Mutating a nanobody against a bacterial carrier domain

The starting design is a 124-residue nanobody, modelled with its three CDR loops and part of its framework against a carrier domain-containing protein from the Terrabacteria group. Numbering runs sequentially along each chain and follows no antibody scheme.

Target: MQKFLETMADIFEVDVEDLDMSVPFRDVEAYDFDSLKGFAIICAFEEEYGKEVSVDTFLECKTLADLYALTGLEG

Starting nanobody: QVQLVESGGGLVQAGDSLTLSCAASGRTSNIRQMGWFRQHPGKEREFVASIHSTRGWTYYADSVKGRFTISRDDVKNMVYLQMNSLKPEDTAVYYCAALEATRPGGGLRITAYWGQGTQVTVSS

Computed backbone of the complex, before any changes:
């Protein structure tokens, strides 16, 4: 969990304390989400977890909790 | 520094094929993904296709699945986009992108690099 949050915070350019796992991350103004950050998230899944995340699967994710579930980790 | 140079754009007719190329140079050892985005007039850049540099996993936008194929040459640090069955809706500036993965304090950092873009115009 901690590593996941640190990676997301770096991609969104915020502090880990500012992340909210339950809010649609596209709706948080401070994250300033765009397609490049989406592409960076997919890349990070490959690098950190060895997980292939399709664009379709990514588009179905609304929250950081949805993304974390894709890691296959518990916690 | 990573530099990306696109080539292969042009004016074609609907139904034609076109191959785009992207050459990466500079400090390329930490590039983990390369891909293509496109920008229609007055819109934001949208994802088209990407390929993971070591695992070879490919990703495509729904609008291009079955028509476009991304491939790479690891030795040359080249990425290709084969575009078949082109439609007027594919008209856009196509940008090569590369994602560099580094760990400047032990935590993963993803850095993006862009090319200058190449125009693809598909007439009906």
């Amino acid at each position: 969990m901690q590593k996941f949050l640190e990676t997301m915070a770096d991609i969104f350019e915020v502090d880990v304390e500012d992340l909210d796992m339950s809010v649609p991350f596209r709706d948080v103004e401070a994250y300033d989400f765009d397609s490049l950050k989406g592409f960076a998230i997919i890349c990070a899944f490959e690098e950190e977890y060895g997980k292939e995340v399709s664009v379709d699967t990514f588009l179905e994710c609304k929250t950081l909790a949805d993304l974390y579930a894709l890691t296959g980790l518990e916690g | 520094q990573v530099q990306l140079v696109e080539s292969g754009g042009g004016l074609v007719q609907a139904g034609d094929s076109l191959t785009l190329s992207c050459a990466a140079s500079g400090r390329t050892s930490n590039i983990r993904q390369m891909g293509w985005f496109r920008q229609h007039p007055g819109k934001e850049r949208e994802f088209v296709a990407s390929i993971h540099s070591t695992r070879g996993w490919t990703y495509y936008a729904d609008s291009v699945k079955g028509r476009f194929t991304i491939s790479r040459d690891d030795v040359k640090n080249m990425v290709y986009l084969q575009m078949n069955s082109l439609k007027p809706e594919d008209t856009a500036v196509y940008y090569c992108a590369a994602l560099e993965a580094t760990r400047p304090g032990g935590g993963l950092r993803i850095t993006a690099y862009w090319g200058q873009g190449t125009q693809v115009t598909v007439s009906s």

The nanobody lies across a mostly helical surface. Its Phe37, Phe47, Leu99, Ile110 and Trp114 cover a hydrophobic patch formed by the target's Leu36, Phe39, Ala40 and Cys43. Nearby, its Arg32, Arg103 and Arg109 form salt bridges with the target's Glu47, Glu48 and Asp10, respectively.

Every structure and binding effect here is computed by a prediction model, and none is measured. Each mutant is made from the best nanobody so far, called the parent.

We begin with arginine 55 to glutamine and tryptophan 57 to lysine in CDR2, plus alanine 101 to arginine in CDR3. This mutant looks like a large step backward in the prediction, with no reliable placement on the target. In the parent, Trp57 rests on the target's Glu46, Lys51 and Glu52, Arg55 grazes Glu46 and Gly50, and Ala101 meets Glu47. Losing the broad indole ring may hurt, though the three effects cannot be separated.

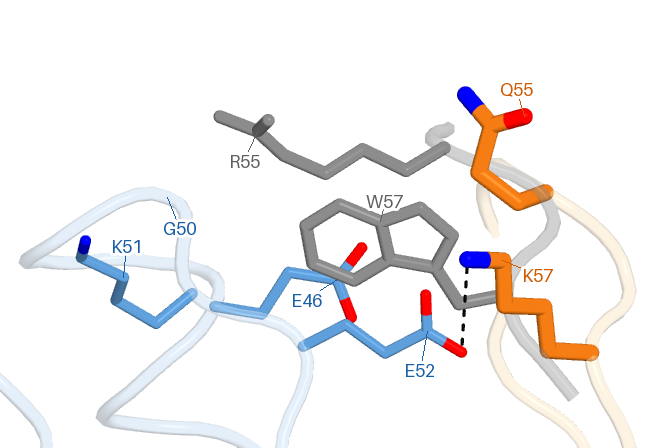
Tryptophan 57 to lysine and arginine 55 to glutamine, with old side chains gray, new ones orange, and the target's Glu46, Gly50, Lys51 and Glu52 blue. Only one of the repeated predictions is pictured each time, with dashes for its possible hydrogen bonds; some don't hold up in repeat predictions, and the text doesn't count them.

Next come glutamine 33 to lysine in CDR1 and isoleucine 110 to phenylalanine in CDR3. Against the target, this mutant is predicted to perform on par with the parent. Lys33 still touches the target's Phe39 and Cys43 and adds a salt bridge to Glu46. The larger Phe110 spreads from the target's Ala40 onto Ile11, Cys43 and Ala44, while Ala101 loses Glu47. The extra contacts bring no clear gain, and the parent stays.

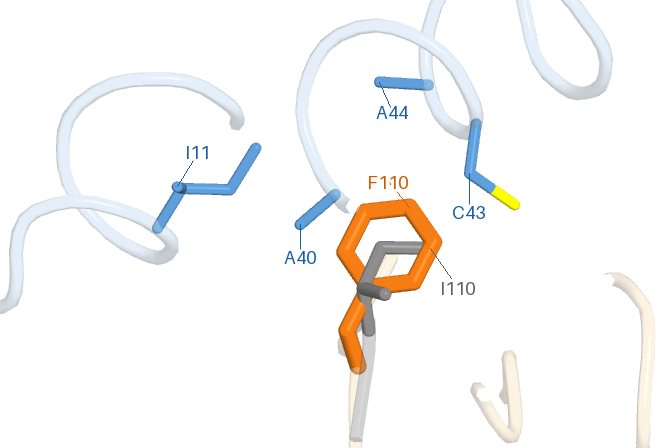
Isoleucine 110 to phenylalanine beside the target's Ile11, Ala40, Cys43 and Ala44.

Another mutant combines arginine 32 to threonine, threonine 58 to lysine and leucine 108 to histidine, one in each CDR. From what the model says, it likely diminishes binding greatly, and no dependable complex emerges. Threonine cannot reproduce Arg32's salt bridge to the target's Glu47, and histidine puts a polar ring where Leu108 lay against Ala44, Glu47 and Glu48. Thr58 had no consistent contact to lose.

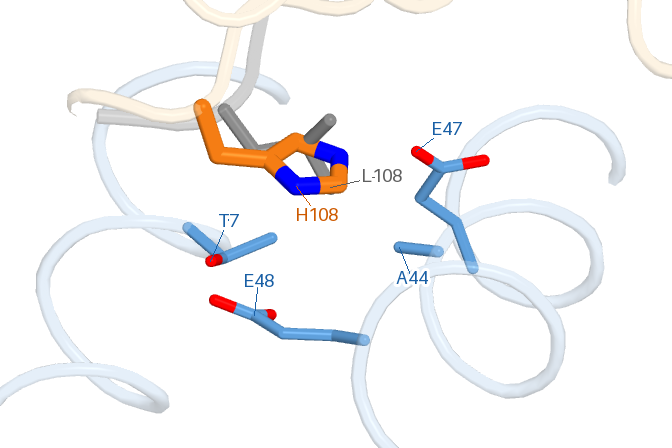
Leucine 108 to histidine near the target's Thr7, Ala44, Glu47 and Glu48.

Now take arginine 32 to lysine with leucine 108 to phenylalanine. This too looks like a major setback in the prediction, again without a trustworthy pose. Both mutations keep their chemical class, one positive and one hydrophobic, so shape may matter here. A rigid ring might fit poorly in leucine's place on the target helix.

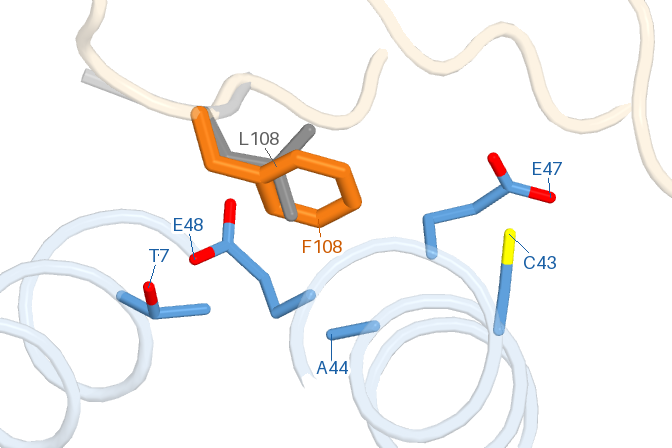
Leucine 108 to phenylalanine near the target's Thr7, Cys43, Ala44, Glu47 and Glu48.

Within CDR3, we try leucine 99 to valine, alanine 101 to threonine and arginine 103 to lysine. The mutant is predicted to perform worse than the parent, and its placement is uncertain. The original residues meet the target at Phe39 and Cys43, at Glu47, and at Glu48, respectively. Modest changes at neighboring positions may add up, but no single cause stands out.

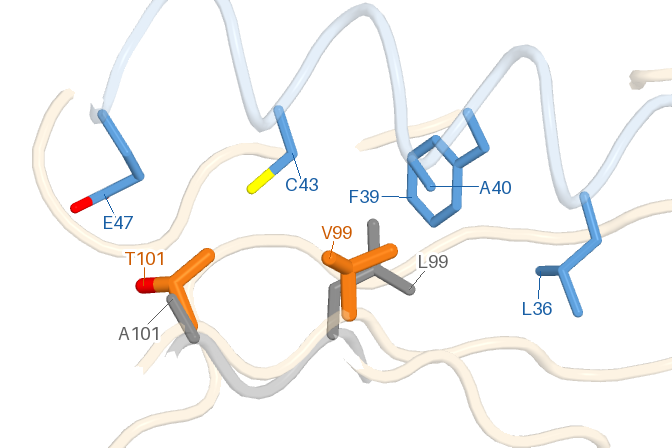
Leucine 99 to valine and alanine 101 to threonine with the target's Leu36, Phe39, Ala40, Cys43 and Glu47.

Arginine 32 to leucine comes paired with tyrosine 59 to aspartate in CDR2. The model suggests little effect on binding, so the parent stays. Leu32 gives up the salt bridge but lies against the target's Cys43 and Glu47, and Arg103 picks up a bridge to Glu47. Asp59 loses the target's Glu52, keeps Ser54 and hydrogen bonds to the Val55 backbone. Arg32's charge therefore appears dispensable in this setting.

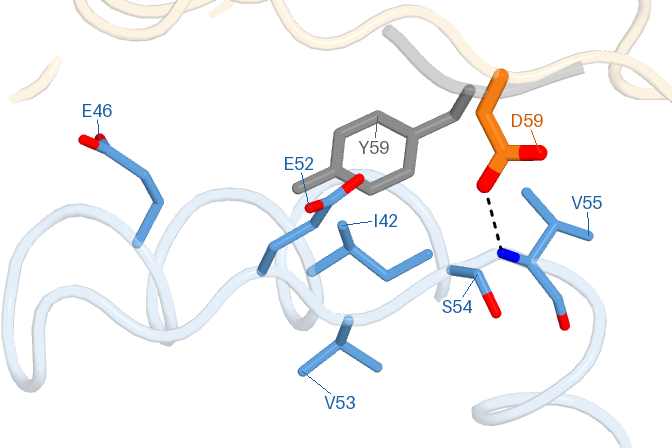
Tyrosine 59 to aspartate beside the target's Ile42, Glu46 and Glu52 through Val55.

Glutamine 33 to lysine and isoleucine 110 to phenylalanine return, joined by histidine 52 to asparagine in CDR2. This mutant looks like an improvement in predicted binding and becomes the parent. Lys33 and Phe110 make the same contacts as before, while Asn52 hydrogen bonds to the target's Glu46, which histidine only leaned on. Since the pair alone was neutral, Asn52 makes the difference in this background, plausibly because its amide is well placed to donate to the carboxylate.

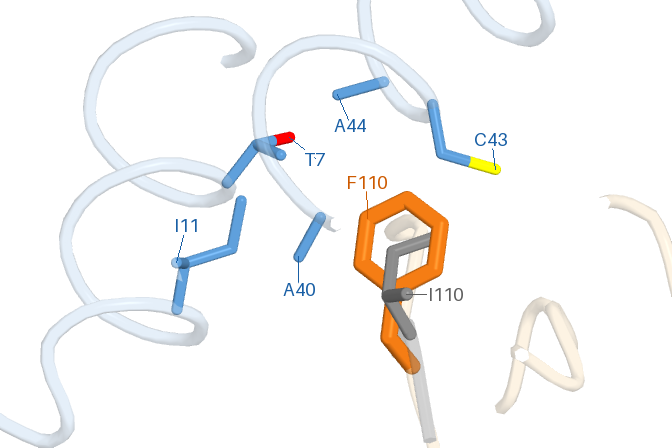
Isoleucine 110 to phenylalanine among the target's Thr7, Ile11, Ala40, Cys43 and Ala44.

On this parent we make leucine 108 to tyrosine and alanine 112 to aspartate, both in CDR3. The mutant is expected to perform far worse, and the model cannot settle on a pose. Leu108 was touching the target's Ala44 and Glu48, and Ala112 its Leu36. Another ring at 108 could be the trouble, as could a charge pressed against a hydrophobic leucine.

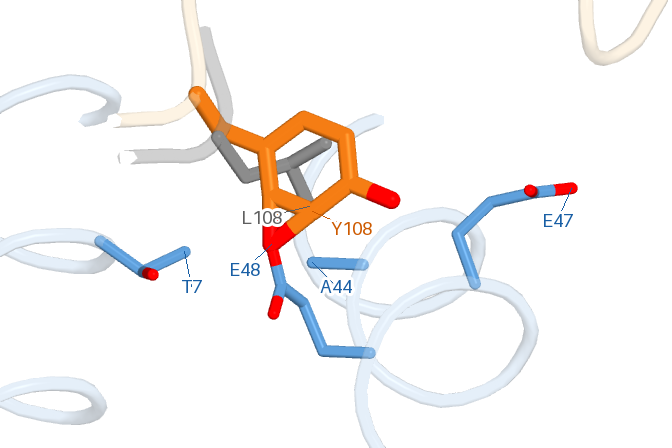
Leucine 108 to tyrosine near the target's Thr7, Ala44, Glu47 and Glu48.

Leucine 99 to valine is now combined with leucine 108 to isoleucine. According to the model, this likely enhances binding, and both mutations are carried forward. Val99 holds leucine's contacts with the target's Phe39, Ala40 and Cys43, while Ile108 keeps Glu48 and releases Ala44. Elsewhere, the nanobody's Ala97 gains Phe39, its Phe47 trades Phe39 for Val55, and its Tyr59 loses Ile42 and a hydrogen bond to Glu46. These beta-branched side chains may let the whole interface settle differently, though neither can take sole credit.

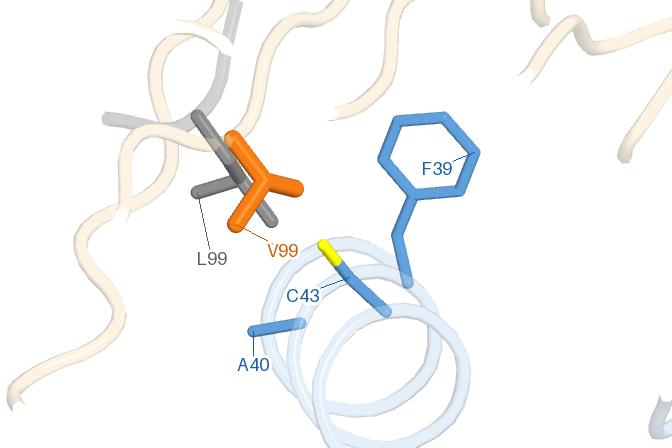
Leucine 99 to valine against the target's Phe39, Ala40 and Cys43.

Next are methionine 34 to alanine in CDR1 and phenylalanine 110 to tryptophan. In the prediction this is a wash, and neither is kept. Position 34 only brushes the target's Phe39 either way. Trp110 retains most of phenylalanine's footprint, dropping the target's Thr7 and adding a backbone hydrogen bond to Asp10. The site seems to accept a larger ring without rewarding it.

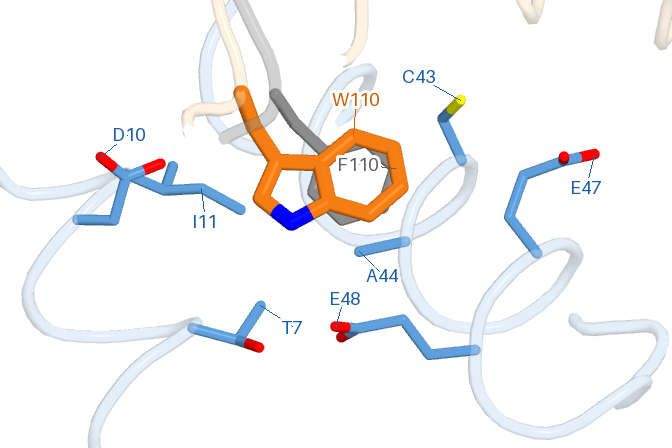
Phenylalanine 110 to tryptophan with the target's Thr7, Asp10, Ile11, Cys43, Ala44, Glu47 and Glu48.

In CDR2, we change threonine 58 to isoleucine and tyrosine 59 to methionine. The mutant is predicted to outperform the parent and replaces it. Ile58 just reaches the target's Glu52, while Met59 keeps Ser54 and lets go of Glu52. These small contact changes do not explain the gain.

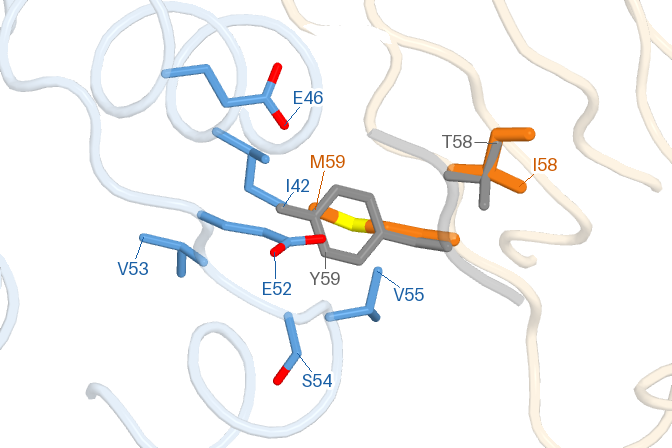
Tyrosine 59 to methionine and threonine 58 to isoleucine beside the target's Ile42, Glu46 and Glu52 through Val55.

Serine 50 to histidine in CDR2 is tested with isoleucine 108 to arginine. From the model's view, binding likely falls sharply. His50 touches the target's Phe39 as serine did, and Arg108 adds salt bridges to Glu47 and Glu48, which looks attractive on paper. Histidine may crowd Phe39, or exposed salt bridges may be poor compensation for a compact hydrophobic side chain.

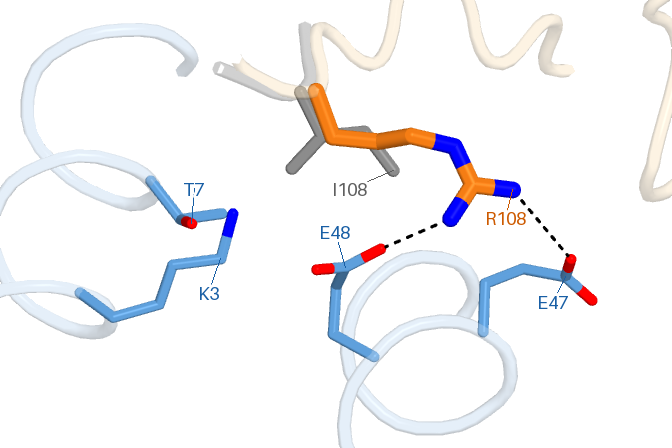
Isoleucine 108 to arginine near the target's Lys3, Thr7, Glu47 and Glu48.

A further CDR3 mutant carries isoleucine 108 to tyrosine, phenylalanine 110 to tyrosine and alanine 112 to phenylalanine. It looks like a large step backward in computed binding. Tyr108 stays on the target's Glu48, and Phe112 extends from Leu36 to Ala40. Tyr110 gains hydrogen bonds to Asp10 and Glu48 but leaves Thr7, Cys43 and Glu47. Amid other shifts, the nanobody's Asn52, Ala97 and Val99 each lose a contact, suggesting that the added bulk displaces it.

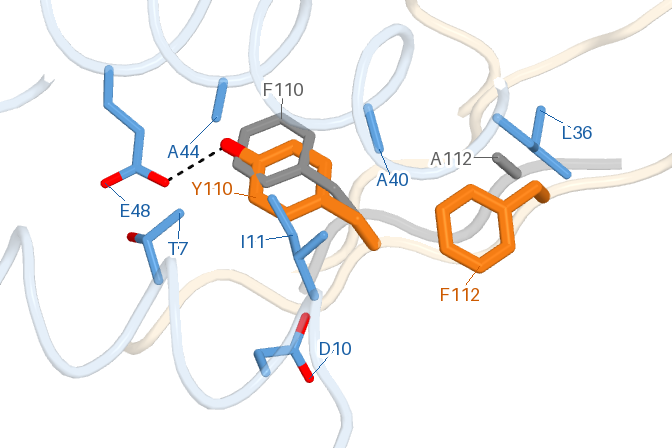
Phenylalanine 110 to tyrosine and alanine 112 to phenylalanine with the target's Thr7, Asp10, Ile11, Leu36, Ala40, Ala44 and Glu48.

We then combine threonine 54 to isoleucine in CDR2 with threonine 102 to arginine and glycine 107 to leucine in CDR3. Predicted performance matches the parent, which stays. Ile54 loses threonine's hydrogen bond to the target's Glu47, Arg102 finds no lasting partner, and Leu107 skims Glu6. Phe110 gains a backbone hydrogen bond to the target's Asp10.

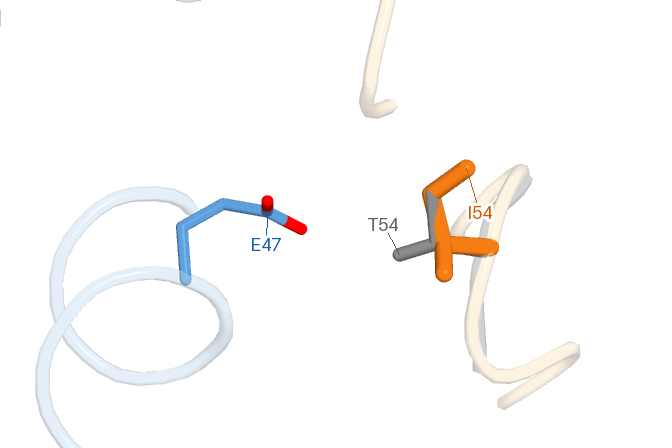
Threonine 54 to isoleucine beside the target's Glu47.

Glycine 35 to asparagine in CDR1 goes with alanine 97 to aspartate in CDR3. The model indicates that binding likely weakens greatly, and it offers no credible pose. Both original residues are tiny and lie by the target's Phe39, with Ala97 directly against it. Larger polar groups probably lack both room and water beside that ring.

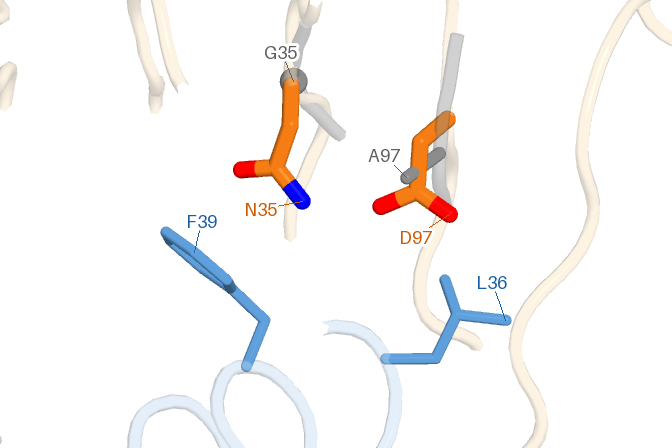
Alanine 97 to aspartate and glycine 35 to asparagine near the target's Leu36 and Phe39.

Threonine 102 to arginine and glycine 107 to leucine are also tried on their own. The prediction is again a wash, and the parent stays. Arg102 remains unengaged, Leu107 grazes the target's Glu6, and Phe110 bonds to Asp10 as before. Since the outcome is similar with or without Thr54, its hydrogen bond appears to contribute little.

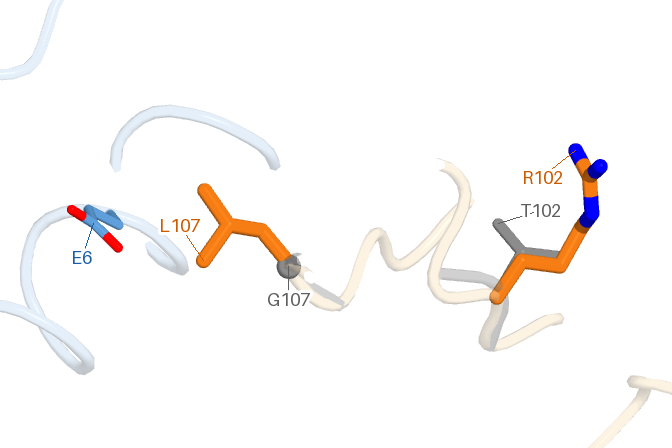
Glycine 107 to leucine and threonine 102 to arginine with the target's Glu6.

The best design overall carries Lys33, Asn52, Ile58, Met59, Val99, Ile108 and Phe110. It is predicted to bind far better than the starting nanobody, with a confidently modelled interface.

Final nanobody: QVQLVESGGGLVQAGDSLTLSCAASGRTSNIRKMGWFRQHPGKEREFVASINSTRGWIMYADSVKGRFTISRDDVKNMVYLQMNSLKPEDTAVYYCAAVEATRPGGGIRFTAYWGQGTQVTVSS

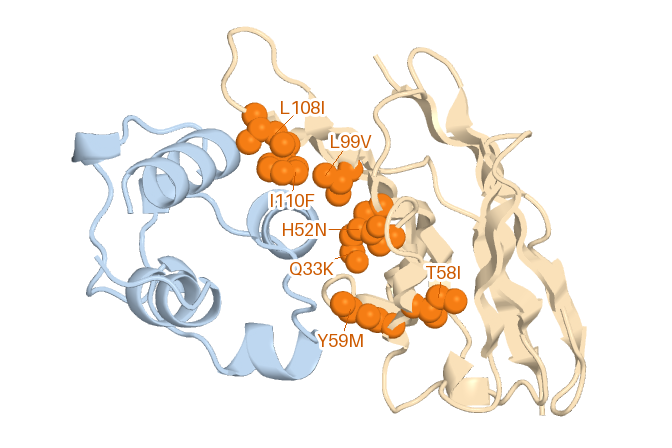
The final complex, with the target pale blue, the nanobody pale orange and the side chains that differ from the start as orange spheres.

The predictions favor close, uncharged packing over the target's hydrophobic patch. That means small residues at nanobody positions 35, 50 and 97 beside Phe39, valine at 99, alanine at 112 against Leu36, and phenylalanine or tryptophan at 110 across Ile11, Cys43 and Ala44. The framework's Phe37 and Trp114 complete the cover, though neither was varied.

Along the target's acidic edge, the predictions favor asparagine at 52, the clearest individual gain, with Lys33 also engaging Glu46. The best design keeps Trp57 over the neighboring target loop, Ile58 and Met59 beside it, and arginines at 32, 103 and 109 facing acidic residues. Position 108 appears to want a branched aliphatic side chain, since every mutant with a ring or arginine there fares far worse, although always alongside other mutations. The predictions also argue against bulk or charge near the target's Phe39 and Leu36, and against assuming that an extra salt bridge makes a better design.